# A nanobody against a PemK/MazF family toxin

The target was a type II toxin-antitoxin system PemK/MazF family toxin from *Campylobacter helveticus*.

Target sequence: MMVLSNEICKGDIYLIQFDPTIGDEIAKTRPAVILDNNYSNLELRIVVPITSWQDKFETWDWMLKLNANTLNGLAKDSAINCYQIKSISLERFVKKIGVVNPHTLKMINLIITSILLILFRS

Starting nanobody, numbered sequentially along the chain: QVQLQESGGGLVQAGGSLRLSCAASGQTSSIYNMGWFRQAPGKEREFVALIDWDDGATYYADSVQGRFTISRDNAETTVYLQMNSLKPEDTAVYYCAADARNARNSGKLFSYWGQGTQVTVSS

The two are predicted to dock like this:
């Protein structure tokens, strides 16, 4: 089964296989948000994975709550794990399940920027 | 290593039902997800359904949503696909697949696959 490159858009949610993994790398086949539109012209996409919501994530500033709805296709209320951002092969893509709204994309970008803030800033 | 064995395929009239089973054996404690794919003659293999082993979340291809139900039996490490309101276009070989921790993928989606079971829906 193959997902075509030109069908994948920024803000889509796909089921993606993250295995194999090592250590604390997020694993399983799970939903993830697509963050780029074929930027590199390689068979890769930049994604952030989604996991089920847990109350402890309330204090984890890299976790963005995402409630299930008909547009995003999630089965239950979830968290977007912005710390586990990855560049991954299109061969890992299983199926599109939905989309996130532009506000959610903006929040993901803000969280990632916060994580990556350059030490040399005064 | 994990072995997957499908059963329950057969011939059925349109509008009928079948239930497929997939029994996992071996290092089954390593399984994260199990699911079903299908391949009709001359077509690419396509996703049908997936169940997450931890939280029970299910996902379906658009073509089967509302007609097929994936479920699991915790005691036997078995996954079922209940197929209702079957149509001739559901005719295919149905494959069980599993994600597992520590599996060595050979560039393939999903680490383990069964040998498939034939489903034929006559009009």
């Amino acid at each position: 089964m193959m997902v075509l490159s030109n069908e994948i858009c920024k803000g889509d949610i796909y089921l993606i296989q993250f295995d194999p993994t090592i250590g604390d790398e997020i694993a399983k086949t799970r939903p993830a948000v697509i963050l780029d539109n074929n930027y590199s012209n390689l068979e890769l996409r930049i994604v952030v994975p989604i996991t089920s919501w847990q109350d402890k994530f309330e204090t984890w500033d890299w976790m963005l709550k995402l409630n299930a709805n008909t547009l995003n296709g999630l089965a239950k209320d979830s968290a977007i794990n912005c710390y586990q951002i990855k560049s991954i092969s299109l061969e890992r893509f299983v199926k599109k399940i939905g989309v996130v709204n532009p506000h959610t994309l903006k929040m993901i970008n803000l969280i990632i920027t916060s994580i990556l803030l350059i030490l040399f800033r005064s | 290593q994990v072995q997957l064995q499908e059963s329950g395929g057969g011939l059925v009239q349109a509008g009928g039902s079948l239930r497929l089973s997939c029994a996992a054996s071996g290092q089954t404690s390593s399984i994260y997800n199990m699911g079903w794919f299908r391949q009709a003659p001359g077509k690419e293999r396509e996703f049908v359904a997936l169940i997450d082993w931890d939280d029970g979340a299910t996902y379906y291809a658009d073509s089967v949503q509302g007609r097929f139900t994936i479920s699991r039996d915790n005691a036997e490490t078995t996954v079922y696909l209940q197929m209702n309101s079957l149509k001739p276009e559901d005719t295919a070989v149905y494959y069980c697949a599993a994600d597992a921790r520590n599996a060595r993928n050979s560039g393939k989606l999903f680490s383990y696959w069964g040998q498939g079971t034939q489903v034929t829906v006559s009009s």

All structures and changes in binding were computational predictions, and none was confirmed by measurement.

## The loops around target K28 and T29

The first mutant combined D54E in CDR2 with D99E in CDR3. D54 had formed a salt bridge with target K28, while D99 had hydrogen-bonded to target Q17 and T29, close to the like charge of D19. For this pair, predicted binding was higher. E54 kept the salt bridge, and E99, still bonded to T29 and near D19, now packed against K28 and T29. The longer acids may have fitted better, though neither was tested alone. This mutant became the baseline.

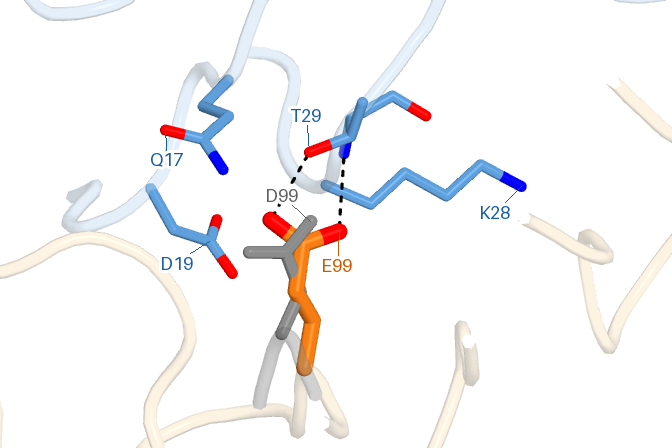
Binder D99E near target Q17, D19, K28 and T29, with the old side chain gray, the new one orange and target residues blue. Dashes in these pictures mark polar contacts in a single prediction; only those that persist from model to model count as bonds in the text.

Y32D in CDR1 was paired with A57G in CDR2. Y32 had hydrogen-bonded to target D19 and lain against D19 and K28; A57 had only grazed target A75. With both in place, the binder was predicted to underperform the baseline. D32 touched only K28, and G57 remained marginal. Losing the aromatic ring was a plausible cost, although glycine might also have loosened CDR2.

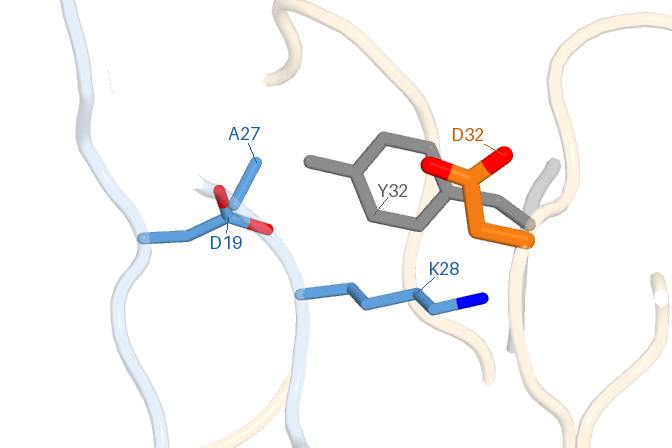
Binder Y32D beside target D19, A27 and K28.

Next came D55S with F110Y. D55 had hydrogen-bonded to target S52, rested against K76 and made a backbone hydrogen bond with it; F110, in CDR3, had brushed target Q17 and T29. The result was likely a poorer binder than the baseline. S55 kept only the K76 packing, Y110 had no stable contact, and binder N33 lost its bond to the target T29 backbone. Serine was perhaps too short to reach S52.

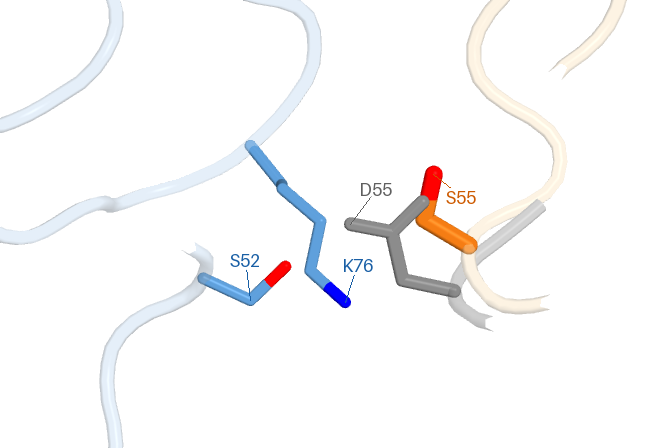
Binder D55S beside target S52 and K76.

W53L in CDR2 accompanied N105H in CDR3. W53 had made no lasting target contact, and N105 had leaned on target P20. For these mutations, computed binding was higher. L53 also lacked a stable contact, while H105 covered both D19 and P20. The imidazole ring may have offered this loop a broader surface, but an indirect effect of W53L could not be excluded. Both were carried forward.

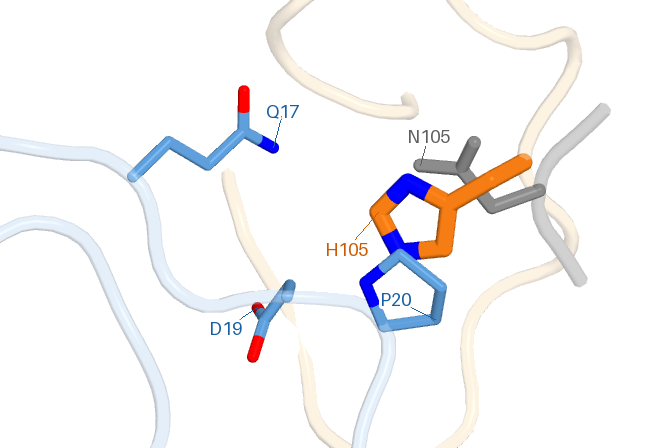
Binder N105H near target Q17, D19 and P20.

## CDR2 and the surface from target L15 to K76

L50F changed a CDR2 residue that had packed against target L15 and T29. With it in place, the binder was predicted to outbind the baseline. F50 kept both partners, while binder A57 gained contact with target K76, and binder Y59 reached target L74 and hydrogen-bonded to the A75 backbone. The larger ring probably seated CDR2 better, outweighing lost hydrogen bonds to target D19 and Q17. F50 joined the baseline.

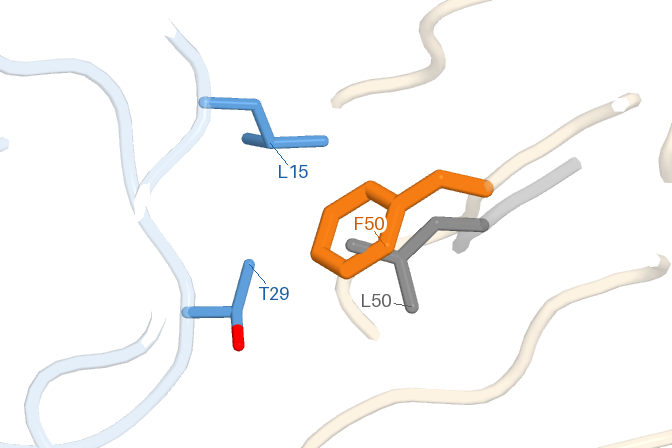
Binder L50F against target L15 and T29.

D55W replaced the aspartate that bonded to target S52 and K76. It gave what was likely a poorer binder than the baseline. W55 kept the backbone bond with K76 but merely packed on S52, and binder A57 lost its K76 contact. Bulk apparently could not substitute for a small hydrogen-bond acceptor here.

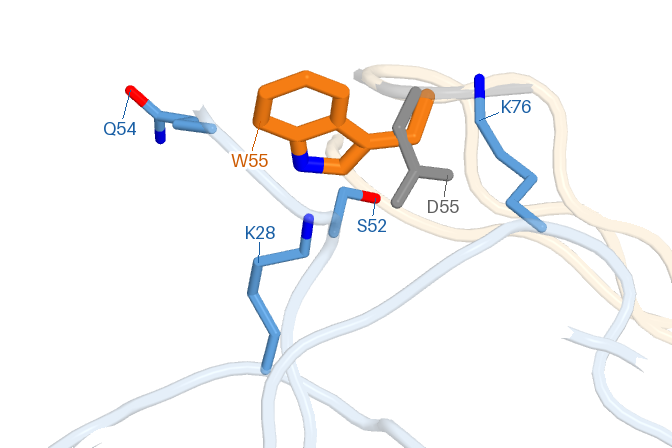
Binder D55W near target K28, S52, Q54 and K76.

Y32M and F50R removed the rings lying against target K28 and against target L15 and T29, respectively. For this mutant, predicted binding was far lower. No reliable bound arrangement emerged, so new contacts could not be assigned. Arginine would have put a charge on a largely nonpolar patch, though its effect was not separated from that of Y32M.

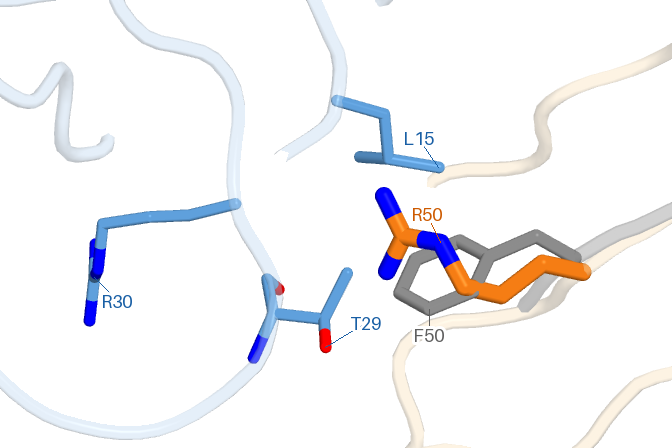
Binder F50R, overlaid on the earlier design's pose, near target L15, T29 and R30.

Y32D returned alongside D55L, altering the residue on target K28 and the one bonded to target S52 and K76. With both in place, the binder was predicted to fall far short of the baseline. D32 still touched K28 but sat near the like charge of D19, and L55 retained only the backbone bond with K76. Repulsion and the missing S52 bond may both have contributed.

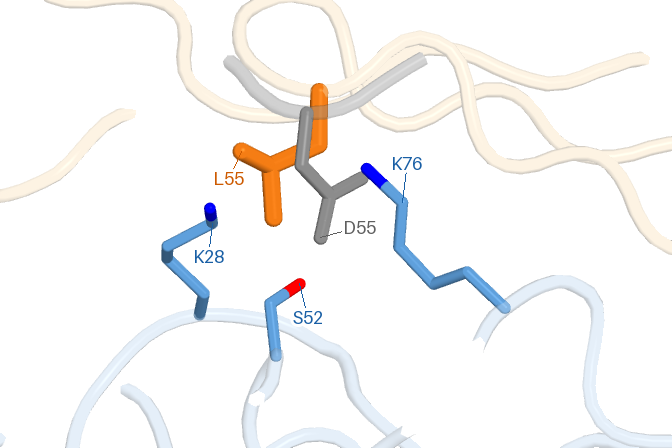
Binder D55L near target K28, S52 and K76.

## CDR3 and its partners in CDR2

D55T was combined with F110G. D55 had engaged target S52 and K76, and in this baseline F110 had made a backbone hydrogen bond with target Q17. The combination was likely a much poorer binder. T55 only packed against K76, and G110 had no persistent contact. Threonine did not reproduce the aspartate's bonds, and glycine may have left CDR3 too flexible.

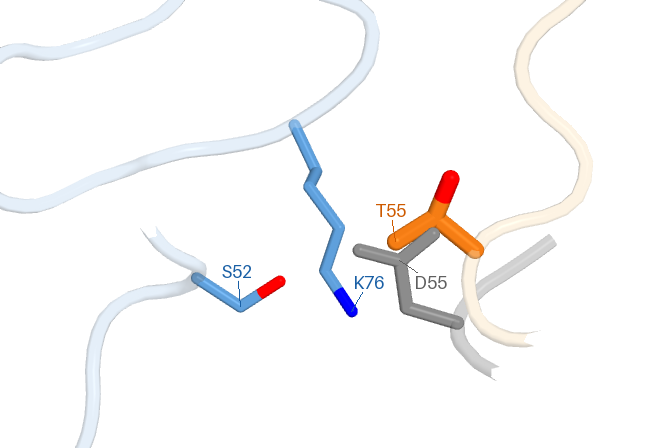
Binder D55T beside target S52 and K76.

D55N came with E99Y. Besides the partner of target S52 and K76, this changed the glutamate that packed on target K28 and T29 and bonded to the T29 side chain and backbone. For this pair, modelled binding was far lower. N55 preserved the aspartate's contacts, whereas Y99 touched only D19, and binder N33 also lost its T29 bond. This pointed to the disrupted T29 network, although the charge removed at position 55 might have mattered too.

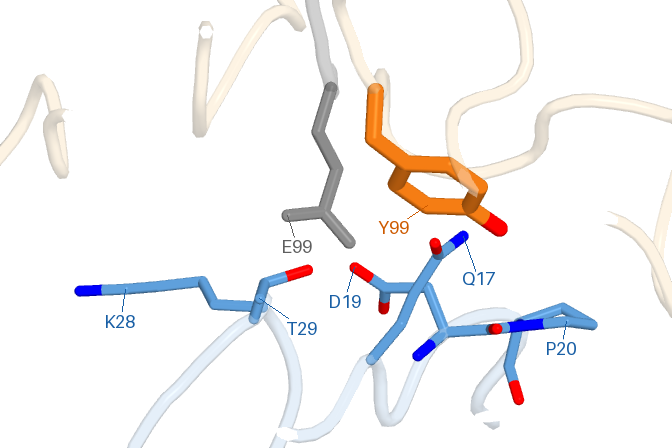
Binder E99Y near target Q17, D19, P20, K28 and T29.

The next mutant carried Y59N and L109P. Y59 had spanned target L15, P31, L74, A75 and I97 and bonded to the A75 backbone; L109 had packed against target Q17, R92 and V94. With these in place, the binder was predicted to underperform the baseline by a wide margin. N59 reached only L15 and I97, P109 lost R92, and binder F110 lost its Q17 bond. Reduced nonpolar coverage and a proline-constrained backbone were both plausible causes.

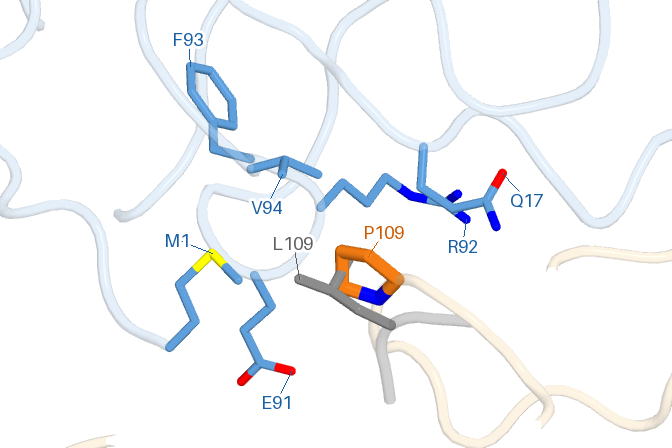
Binder L109P near target M1, Q17, E91, R92, F93 and V94.

## CDR1 and the surface around target Q17 and D19

Y32R alone replaced the tyrosine resting on target K28. It yielded what was likely a much poorer binder than the baseline. R32 kept that contact and formed a salt bridge with target D19, while binder E99 stopped packing on T29. The new ion pair evidently did not compensate, perhaps because a flat, neutral ring better suited a site flanked by opposite charges.

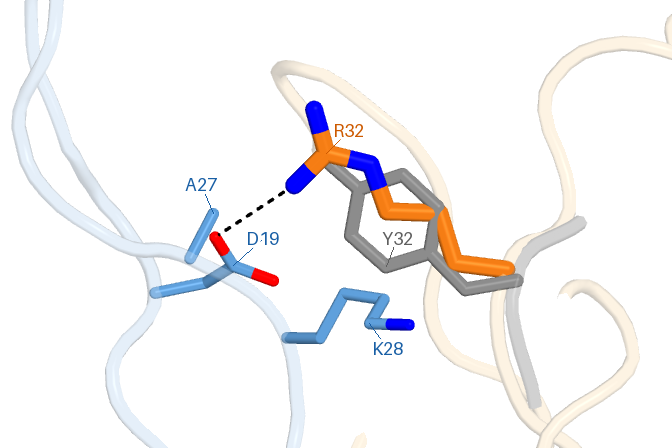
Binder Y32R beside target D19, A27 and K28.

F110L changed the residue whose contact was a backbone bond with target Q17. For this mutation, predicted binding was lower. L110 kept the bond, yet binder A57 lost target K76 and binder Y59 lost target L74 and its A75 backbone bond. The local contacts did not explain this; phenylalanine may have supported the nanobody's own loop arrangement.

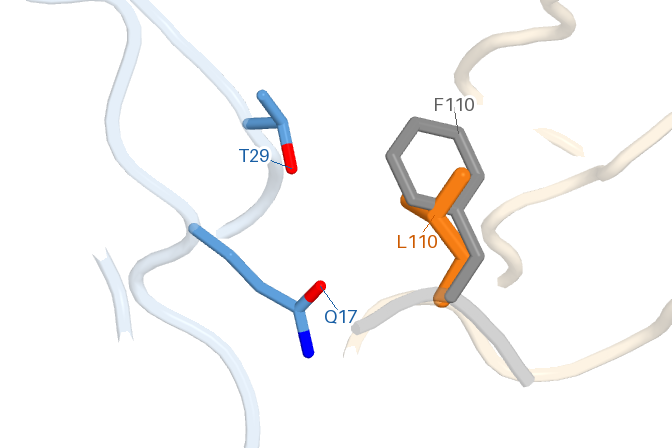
Binder F110L near target Q17 and T29.

Y32E and Y59D put acids in place of the tyrosines on target K28 and on the patch around target L15, P31 and I97. With both in place, the binder was predicted to fall far below the baseline. The complex could not be modelled with confidence. A carboxylate near target D19 and another on nonpolar surface could each have been unfavorable.

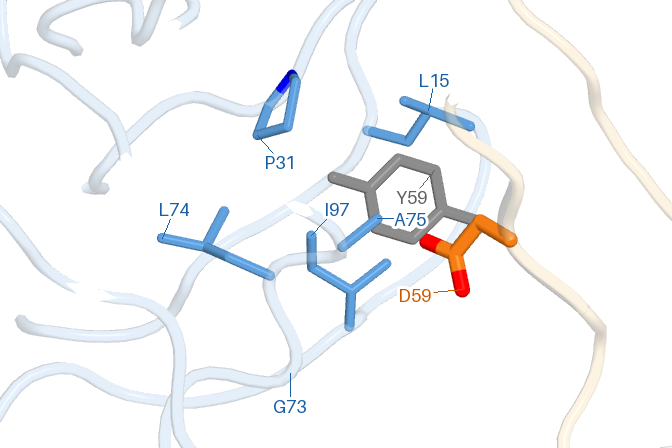
Binder Y59D, overlaid on the earlier design's pose, near target L15, P31, G73, L74, A75 and I97.

N33K in CDR1 was paired with F110L. N33 had hydrogen-bonded to the target T29 backbone, and F110 had made its backbone bond with target Q17. This was likely a far poorer binder than the baseline, and no dependable binding geometry was found. Because F110L alone had been less damaging, lysine probably added to the loss, perhaps being too long for the T29 bond and repelled by target K28.

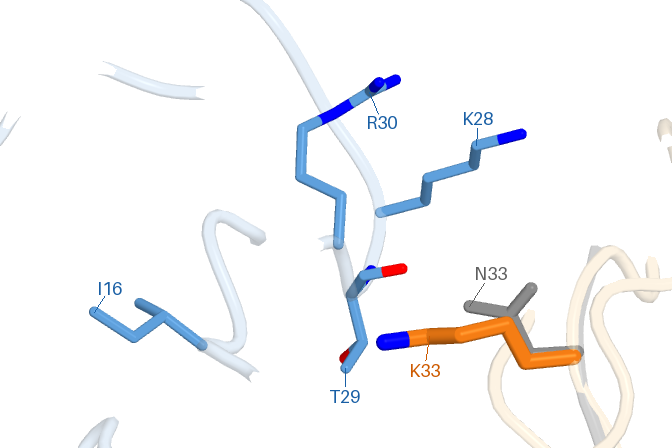
Binder N33K, overlaid on the earlier design's pose, near target I16, K28, T29 and R30.

## The interface as a whole

The best design carried L50F, W53L, D54E, D99E and N105H. It was predicted to bind far better than the starting nanobody, with a confidently modelled interface.

Final sequence: QVQLQESGGGLVQAGGSLRLSCAASGQTSSIYNMGWFRQAPGKEREFVAFIDLEDGATYYADSVQGRFTISRDNAETTVYLQMNSLKPEDTAVYYCAAEARNARHSGKLFSYWGQGTQVTVSS

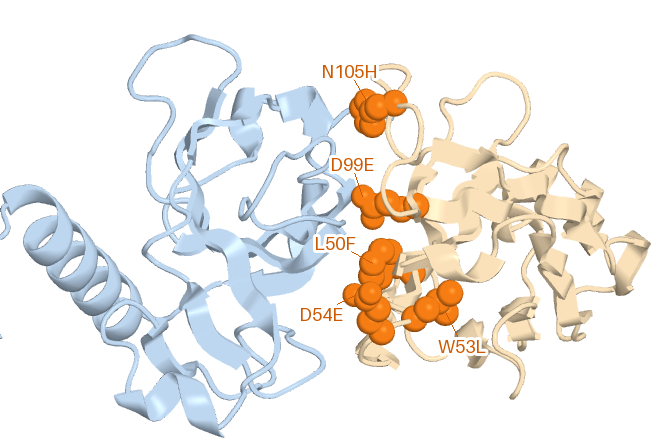
The final complex, with the target pale blue, the binder pale orange and side chains that differ from the start as orange spheres.

The predictions favored a binder with a polar center: D52 and E54 paired with target K28, and N33 and E99 hydrogen-bonded to target T29. Beside it, they favored aromatic F50 and Y59 over the nonpolar surface around target L15, and a small acid, D55, at target S52 and K76. Y32 on target K28 and the possibly structural F110 were best retained. H105 covered target D19 and P20, L109 packed against target Q17, R92 and V94, and framework F47 and D62 met target K95, although these contributions were not isolated.

The predictions argued against bulk at binder position 55 and against trading the rings at 32, 50 and 59 for charged or small polar residues, though much of that evidence came from paired mutations. Even a new salt bridge with target D19 did not make up for losing Y32.